Antibody Fv variants against the UPF0235 protein ZRA01_07530

The target is the UPF0235 protein ZRA01_07530 from Betaproteobacteria: MSWYAQAADGSLILTLHIQPGARKTEIAGLHGGALKIRLAAPPVDGKANAALLGFLAKTCGVSKSAVELISGDSSRAKRVRLRGADLDRVAGLAGD

The starting Fv has heavy (HC) and light (LC) chains, each numbered sequentially: VH: QVQLQQSGPRLVRPSQTLSLTCAISGDSISNSVVAWNWIRQSPSRGLEWLGYTSASRKQLNDYAVSVKSRITVNPDTSRNQFTLQLNSVTPEDTALYYCARYSGGGMRAYWGQGTLVTVSS VL: QSALTQPASVSGSPGQSITISCTGTSSNIGGGYEVSWYQQHPDKAPKVLLYYDNKRPSGVSSRFSGSKSGNTASLTISGLQAEDQADYHCSSQGDVPAMVFGGGTKLTVL

Here is the predicted structure of the unmutated complex.
Amino acid sequence: MSWYAQAADGSLILTLHIQPGARKTEIAGLHGGALKIRLAAPPVDGKANAALLGFLAKTCGVSKSAVELISGDSSRAKRVRLRGADLDRVAGLAGD
Amino acid sequence: QVQLQQSGPRLVRPSQTLSLTCAISGDSISNSVVAWNWIRQSPSRGLEWLGYTSASRKQLNDYAVSVKSRITVNPDTSRNQFTLQLNSVTPEDTALYYCARYSGGGMRAYWGQGTLVTVSS
Amino acid sequence: QSALTQPASVSGSPGQSITISCTGTSSNIGGGYEVSWYQQHPDKAPKVLLYYDNKRPSGVSSRFSGSKSGNTASLTISGLQAEDQADYHCSSQGDVPAMVFGGGTKLTVL
Repeated sequence: MSWYAQAADGSLILTLHIQPGARKTEIAGLHGGALKIRLAAPPVDGKANAALLGFLAKTCGVSKSAVELISGDSSRAKRVRLRGADLDRVAGLAGD
Repeated sequence: QVQLQQSGPRLVRPSQTLSLTCAISGDSISNSVVAWNWIRQSPSRGLEWLGYTSASRKQLNDYAVSVKSRITVNPDTSRNQFTLQLNSVTPEDTALYYCARYSGGGMRAYWGQGTLVTVSS
Repeated sequence: QSALTQPASVSGSPGQSITISCTGTSSNIGGGYEVSWYQQHPDKAPKVLLYYDNKRPSGVSSRFSGSKSGNTASLTISGLQAEDQADYHCSSQGDVPAMVFGGGTKLTVL
């Protein structure tokens, strides 16, 4: 099971493991079947989620409106949909 | 403009393999933001998604549970096309078959012209 | 049977408004997956009419609108015209990366 999958409608679905409260926001490799991301955001008030979606939009080269949190609103285990993201760019995020 | 041109036989005997081809112009089969689909339509079942492929860095595939044991969808990067192979067909597989290019989570969907395939003896 | 339930047929007169329903389950529409609508004229491939529940592609009349609540999405066509006579299909993504469709609705304009 890969941490990313393509859906039949061309969107991508990412499986993430989030570590909030970090000094800087960065991709930190794989954690089980998930991409690990350290967030420079406190784990309160949905600010971590907003920071995550913004970071993914920038990193994947899509607008913020193209990034949707599917599940894990209050969990470190999150699933995110990307619309219009480049599959090759996303596949490379794990540091290959 | 993106165009999808379908080809393949229109009559297939039961137990044989149905093979269809979808040729792409105006885009690349390797487009990494696109999923390449096969969808069929029959009066009794309406529109039915069969499966997709993506052929950017790695080939990705997924298939409908109802046909998963009999279906293969493959990209052909040298000819800029993709194919459907459906094994062991029965009259229940008689349908109008479409290939379709999906992107943007369904914002854009370009469909081929359709190929009516009849399965009978 | 189709994963999404649509009425088999709907009819209306020119100028009227009609609504076509599309009902799924918690595994698709009810799970927050977005709905698309397709218009299909005879002998033609389906065309995207609405995406993301209610967004219109360029060139699609504002007479077409969409809504979604719970497990049910609706397509509303206002100011019905003769050329609106067609089949209408809904679709949604499901929990698995499968695309699911409704059974289709034949709209007759009388």

All structures and binding outcomes described here are computational predictions, not measurements.

The first variant combines HC G104S and LC P97T, and predicted affinity rises sharply. In CDR-L3, proline only grazes the target, whereas threonine rests against target Gln6 and Ala7 and forms a backbone hydrogen bond with Ala8, plausibly using the amide hydrogen that proline lacks. HC Ser104 makes only marginal contact, like the glycine before it. Neither replacement is isolated, and both enter the baseline, the best design so far.

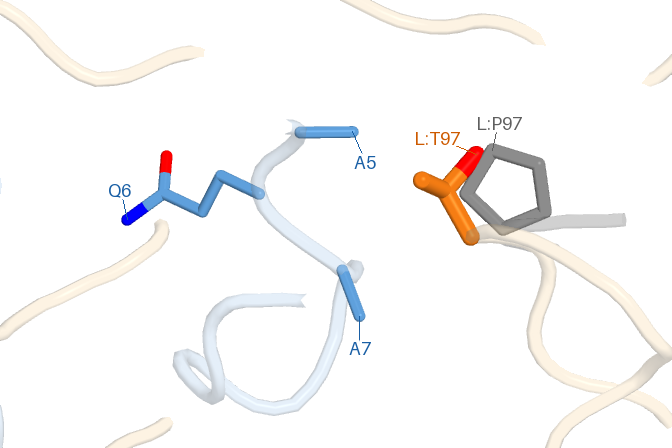
LC P97T, with the old side chain in gray, the new one in orange and target Ala5, Gln6 and Ala7 in blue. Each close-up shows one of several predicted models, with close polar atoms joined by dashes; some don't hold up in repeat predictions, and the text doesn't count them.

HC A35L with HC L60G is predicted to be very harmful, and the baseline stands. HC Ala35 originally lies against target Ala8, and HC Leu60 against target Leu87. The variant cannot be placed reliably, so crowding at the first site and lost hydrophobic contact at the second are only conjectures.

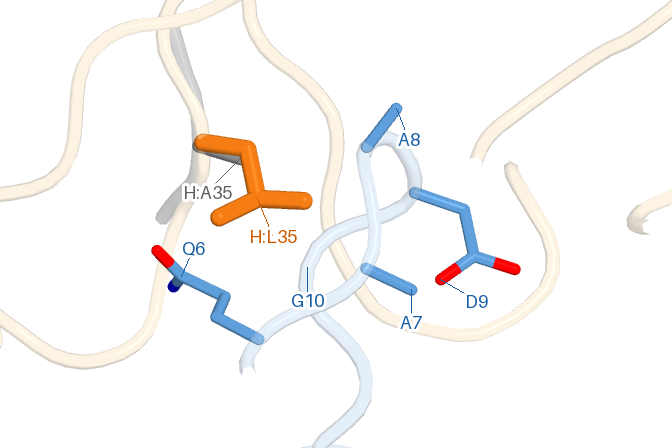
HC A35L near target Gln6 to Gly10, with the variant superimposed on the earlier design's pose.

With HC V33R, predicted affinity is higher. Valine at this CDR-H1 position hardly reaches the target, while the longer arginine lies along target Gly84, Ala85 and Asp86 and hydrogen-bonds to the Gly84 backbone. The replacement joins the baseline.

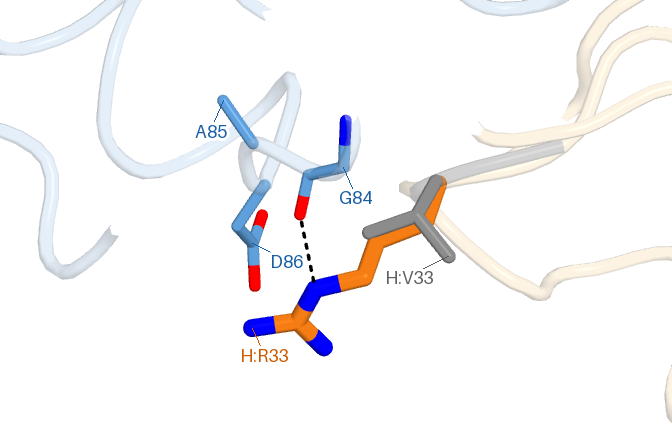
HC V33R beside target Gly84, Ala85 and Asp86.

Pairing HC Y102N with HC S103R in CDR-H3 makes predicted affinity fall steeply, and neither is kept. Asparagine retains the tyrosine's contact with target Asp9 and adds a hydrogen bond to the Ala8 backbone, while HC position 103 stays peripheral. Losing the aromatic ring may be responsible, although the arginine could contribute.

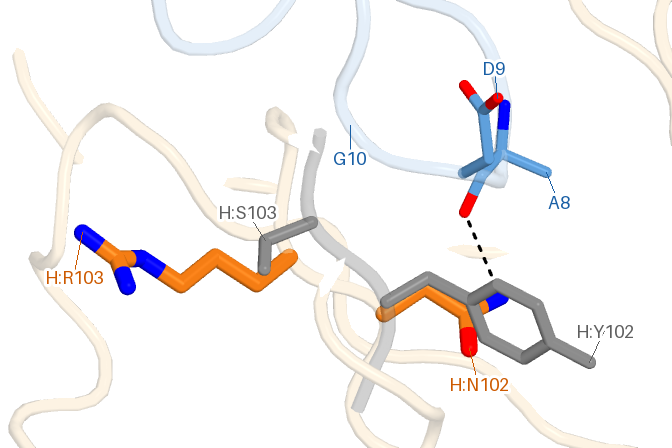
HC Y102N and HC S103R with target Ala8, Asp9 and Gly10.

The combination of HC R57K and LC Y52Q is predicted to be harmless but offers no gain, so the baseline stays. Lysine preserves the positive charge and the contacts with target Asp88, and glutamine meets target Arg83 as tyrosine does. Elsewhere, LC Tyr33 loses contact with target Ile70 at no evident cost.

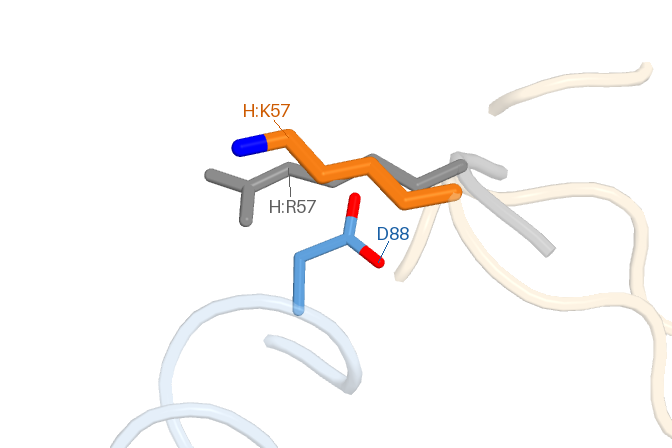
HC R57K next to target Asp88.

For HC Y102S alone, predicted affinity is much lower, and the tyrosine is retained. Serine still touches target Asp9 and gains a hydrogen bond to the Ala8 backbone, while HC Ser103 gains a backbone bond to Asp9. Extra polar contacts apparently cannot compensate for the ring.

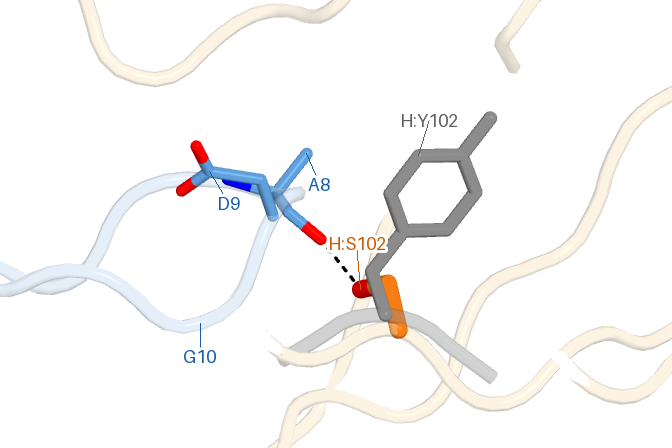
HC Y102S with target Ala8, Asp9 and Gly10.

HC G105E leaves predicted affinity essentially unchanged and is not adopted. The glycine's backbone hydrogen bond with target Asp9 disappears, and glutamate merely brushes target Gly84, suggesting that this CDR-H3 bond is dispensable.

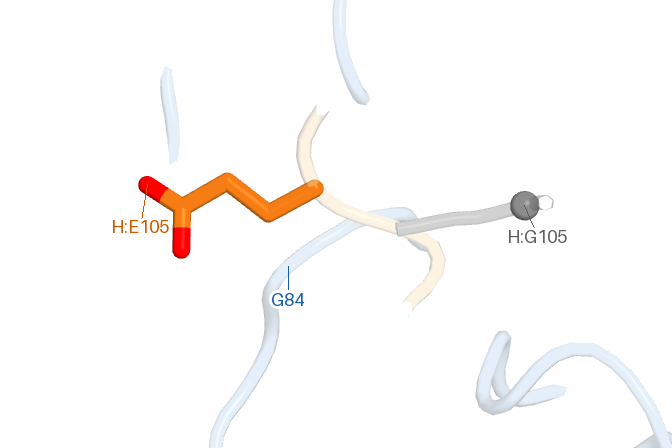
HC G105E near target Gly84, with the old binder superimposed on the new pose.

Together, LC Y52E and LC Q93N are predicted to be neutral, and the baseline holds. The CDR-L2 glutamate keeps the contact with target Arg83 and adds a salt bridge, LC position 93 remains marginal, and HC Ser32 gains contact with target Asp88. The cost of desolvating the charges may offset the new bridge.

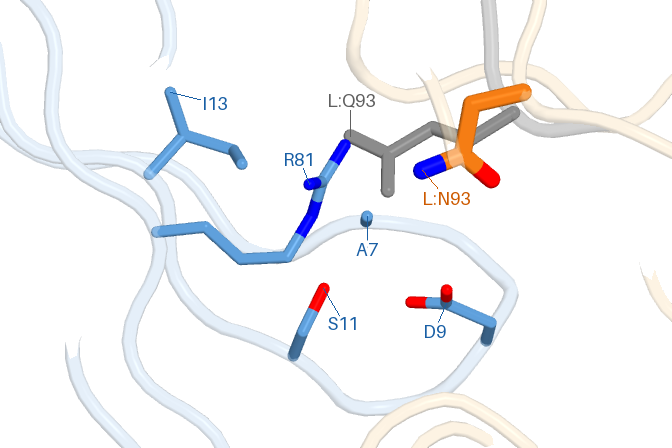
LC Q93N among target Ala7, Asp9, Ser11, Ile13 and Arg81.

With HC R33N, predicted affinity falls, so arginine stays. The shorter asparagine hydrogen-bonds to the backbone of target Asp86 instead of Gly84 and no longer covers Gly84 or Ala85. Although HC Ser32 gains contact with target Leu87, reaching Gly84 seems to matter more.

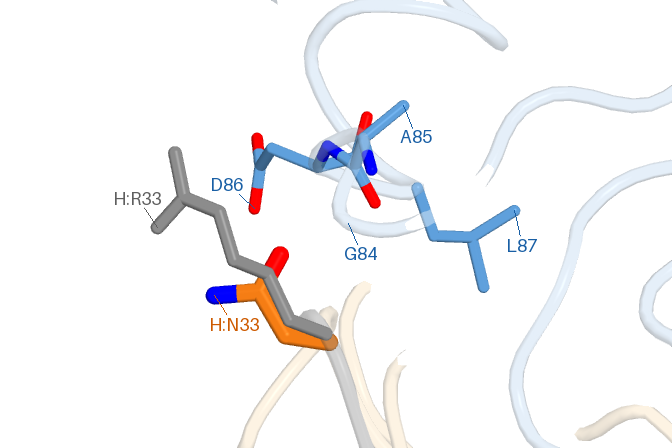
HC R33N alongside target Gly84 to Leu87.

A variant carrying HC R33G and HC G106H is predicted to be strongly harmful and is set aside. HC Gly33 gives up the arginine's hold on target Gly84 to Asp86, and HC His106 has no stable contact in place of a backbone bond to target Asp9. Either loss could matter, and new contacts, including those of HC Ser104 with target Gly10, do not compensate.

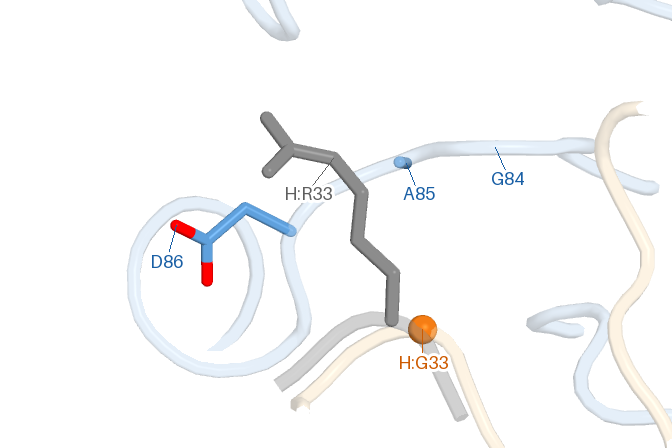
HC R33G beside target Gly84, Ala85 and Asp86.

HC Y52F with LC Y33N is predicted to be helpful, and both pass into the baseline. In CDR-H2, phenylalanine forfeits a hydrogen bond to the target Gln6 backbone but contacts Ala7 as well as Gln6 and Ala8. In CDR-L1, asparagine trades contacts with target Ile70 and Arg79 for a hydrogen bond to Arg81. HC Arg57 also settles against target Tyr4 and Leu87, losing its backbone bond to Asp88. The gain cannot be assigned to either replacement alone.

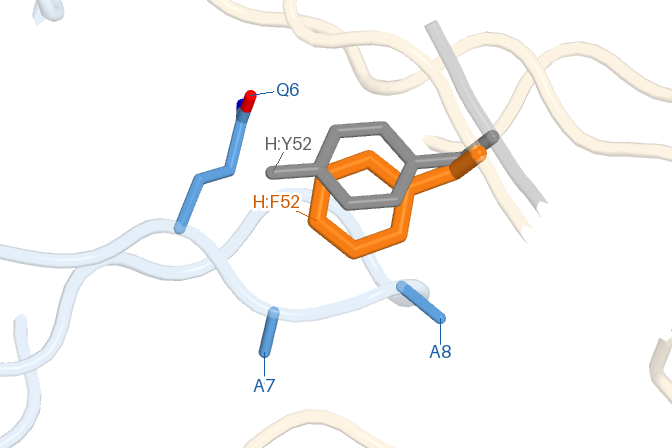
HC Y52F against target Gln6, Ala7 and Ala8.

When HC Y102H accompanies LC E34Y, predicted affinity is about the same, and neither is carried forward. Histidine maintains contact with target Asp9 and bonds to the Ala8 backbone. Serine and asparagine do likewise, so histidine's aromatic ring is the likelier reason it is tolerated. LC Tyr34 leans on target Arg83 in place of the glutamate's salt bridge.

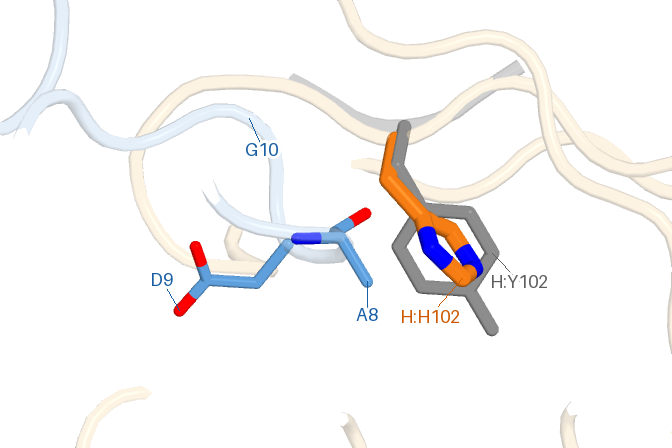
HC Y102H with target Ala8, Asp9 and Gly10.

Combining HC F52Y and HC Y102I gives far lower predicted affinity, leaving the baseline in place. HC Tyr52 regains its bond to target Gln6 but loses Ala7, and the baseline's salt bridge from HC Arg33 to target Asp86 breaks. HC Ile102 still touches target Asp9. Branched aliphatic bulk may substitute poorly for a ring, though the two effects are not separated.

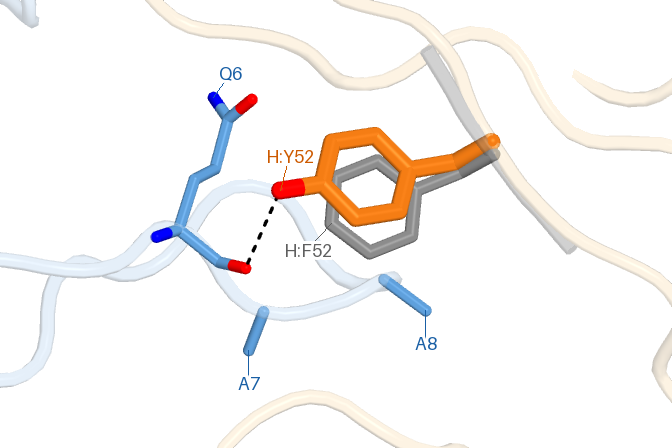
HC F52Y against target Gln6, Ala7 and Ala8.

HC R33Q plus LC E34D is predicted to be harmless, without displacing the baseline. Glutamine loses the salt bridge to target Asp86 but keeps the Gly84 backbone bond, suggesting that reach and hydrogen bonding outweigh charge here. LC Asp34 preserves the bridge to target Arg83, though it sits near the like-charged target Glu68.

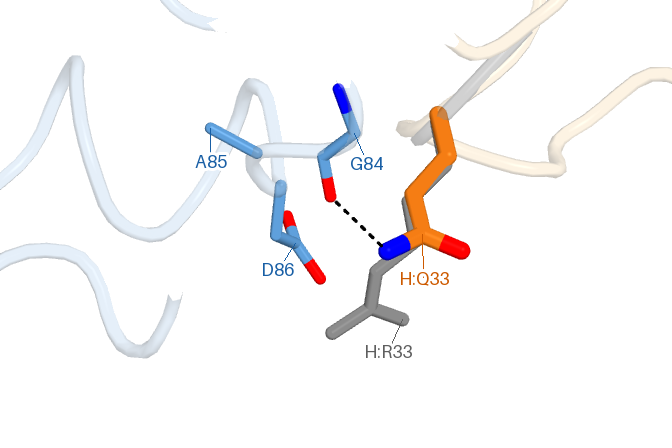
HC R33Q beside target Gly84, Ala85 and Asp86.

After the single replacement HC F52L, predicted affinity falls sharply, and phenylalanine is kept. Leucine retains target Ala8 but loses Gln6 and Ala7, while HC Ser32 and HC Arg33 shed interactions with target Asp86 to Asp88. A broad ring probably both covers the target strand and helps seat CDR-H1.

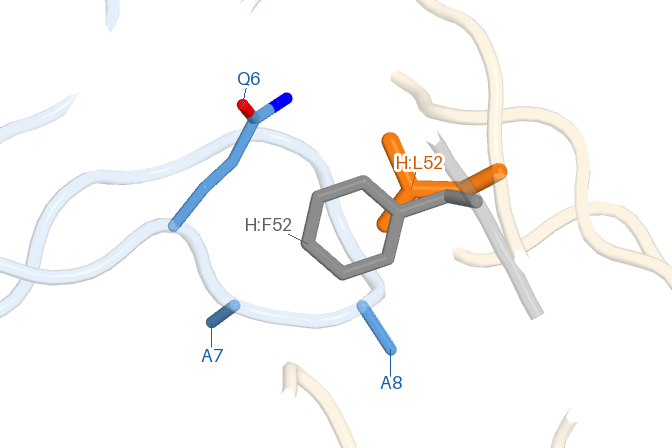
HC F52L against target Gln6, Ala7 and Ala8.

With HC Q59S and LC Q93S, predicted affinity holds steady, as does the baseline. The shorter side chains lose a faint contact with target Tyr4 and loosen one with target Asp9, respectively, so neither glutamine appears essential.

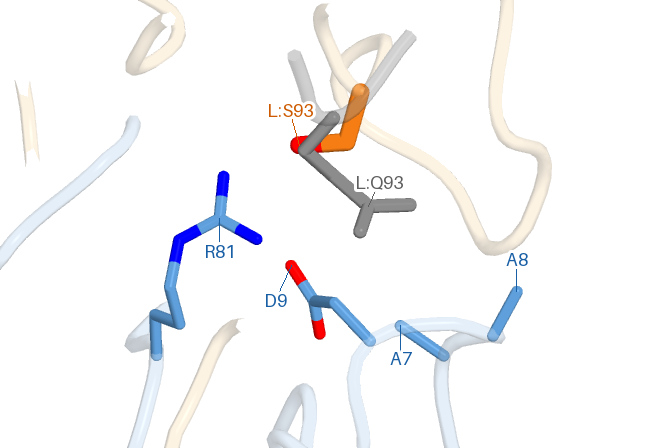
LC Q93S near target Ala7, Ala8, Asp9 and Arg81.

HC S104R is predicted to be neutral and is not adopted. In this baseline, the serine hydrogen-bonds to the backbones of target Asp9, Ser11 and Gly84, whereas arginine only skims the surface. Salt bridges from HC Arg33 and HC Arg57 to target Asp86 and Asp96 also disappear. The contacts do not explain why these losses are tolerated.

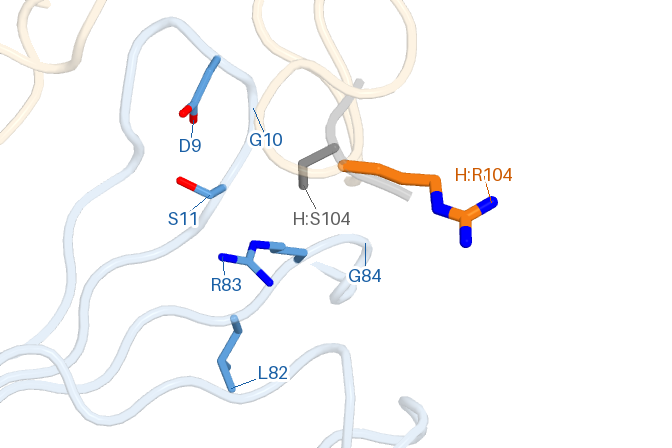
HC S104R among target Asp9 to Ser11 and Leu82 to Gly84.

The best design overall carries HC V33R, Y52F and G104S with LC Y33N and P97T, and its predicted affinity is far higher than that of the starting Fv: VH: QVQLQQSGPRLVRPSQTLSLTCAISGDSISNSRVAWNWIRQSPSRGLEWLGFTSASRKQLNDYAVSVKSRITVNPDTSRNQFTLQLNSVTPEDTALYYCARYSSGGMRAYWGQGTLVTVSS VL: QSALTQPASVSGSPGQSITISCTGTSSNIGGGNEVSWYQQHPDKAPKVLLYYDNKRPSGVSSRFSGSKSGNTASLTISGLQAEDQADYHCSSQGDVTAMVFGGGTKLTVL

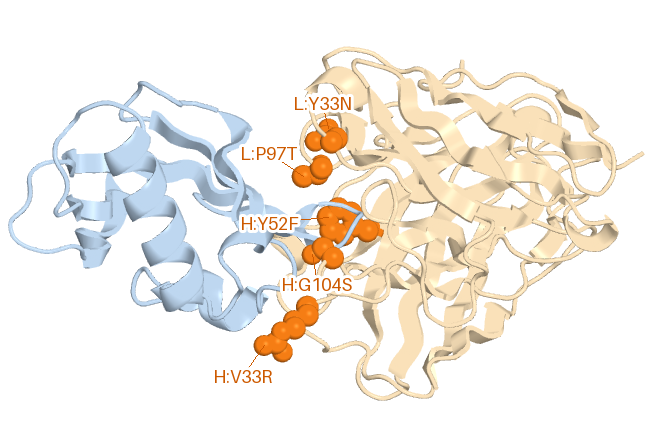
The final complex, with the target in pale blue, the binder in pale orange and side chains differing from the start as orange spheres.

The predictions favor a binder that holds two target segments, Gln6 to Asp9 and Arg83 to Asp88. On the first, they favor aromatic rings: phenylalanine at HC 52, and tyrosine or possibly histidine at HC 102. LC Thr97 adds a backbone bond to target Ala8, although its benefit is seen only together with HC Ser104, just as that of HC Phe52 over tyrosine is seen together with LC Asn33. On the second segment, they favor a long hydrogen-bond donor at HC 33, arginine or perhaps glutamine, that reaches the target Gly84 backbone, supported by HC Ser32 and a basic residue at HC 57.

Several side chains are tolerated at LC 34, 52 and 93, and an added salt bridge to target Arg83 brings no evident gain. The predictions disfavor the nonaromatic residues tried at HC 52 and 102 and short side chains at HC 33. On the weaker evidence of paired replacements, they also argue against enlarging HC Ala35 or HC Gly106 and against removing the side chain of HC Leu60.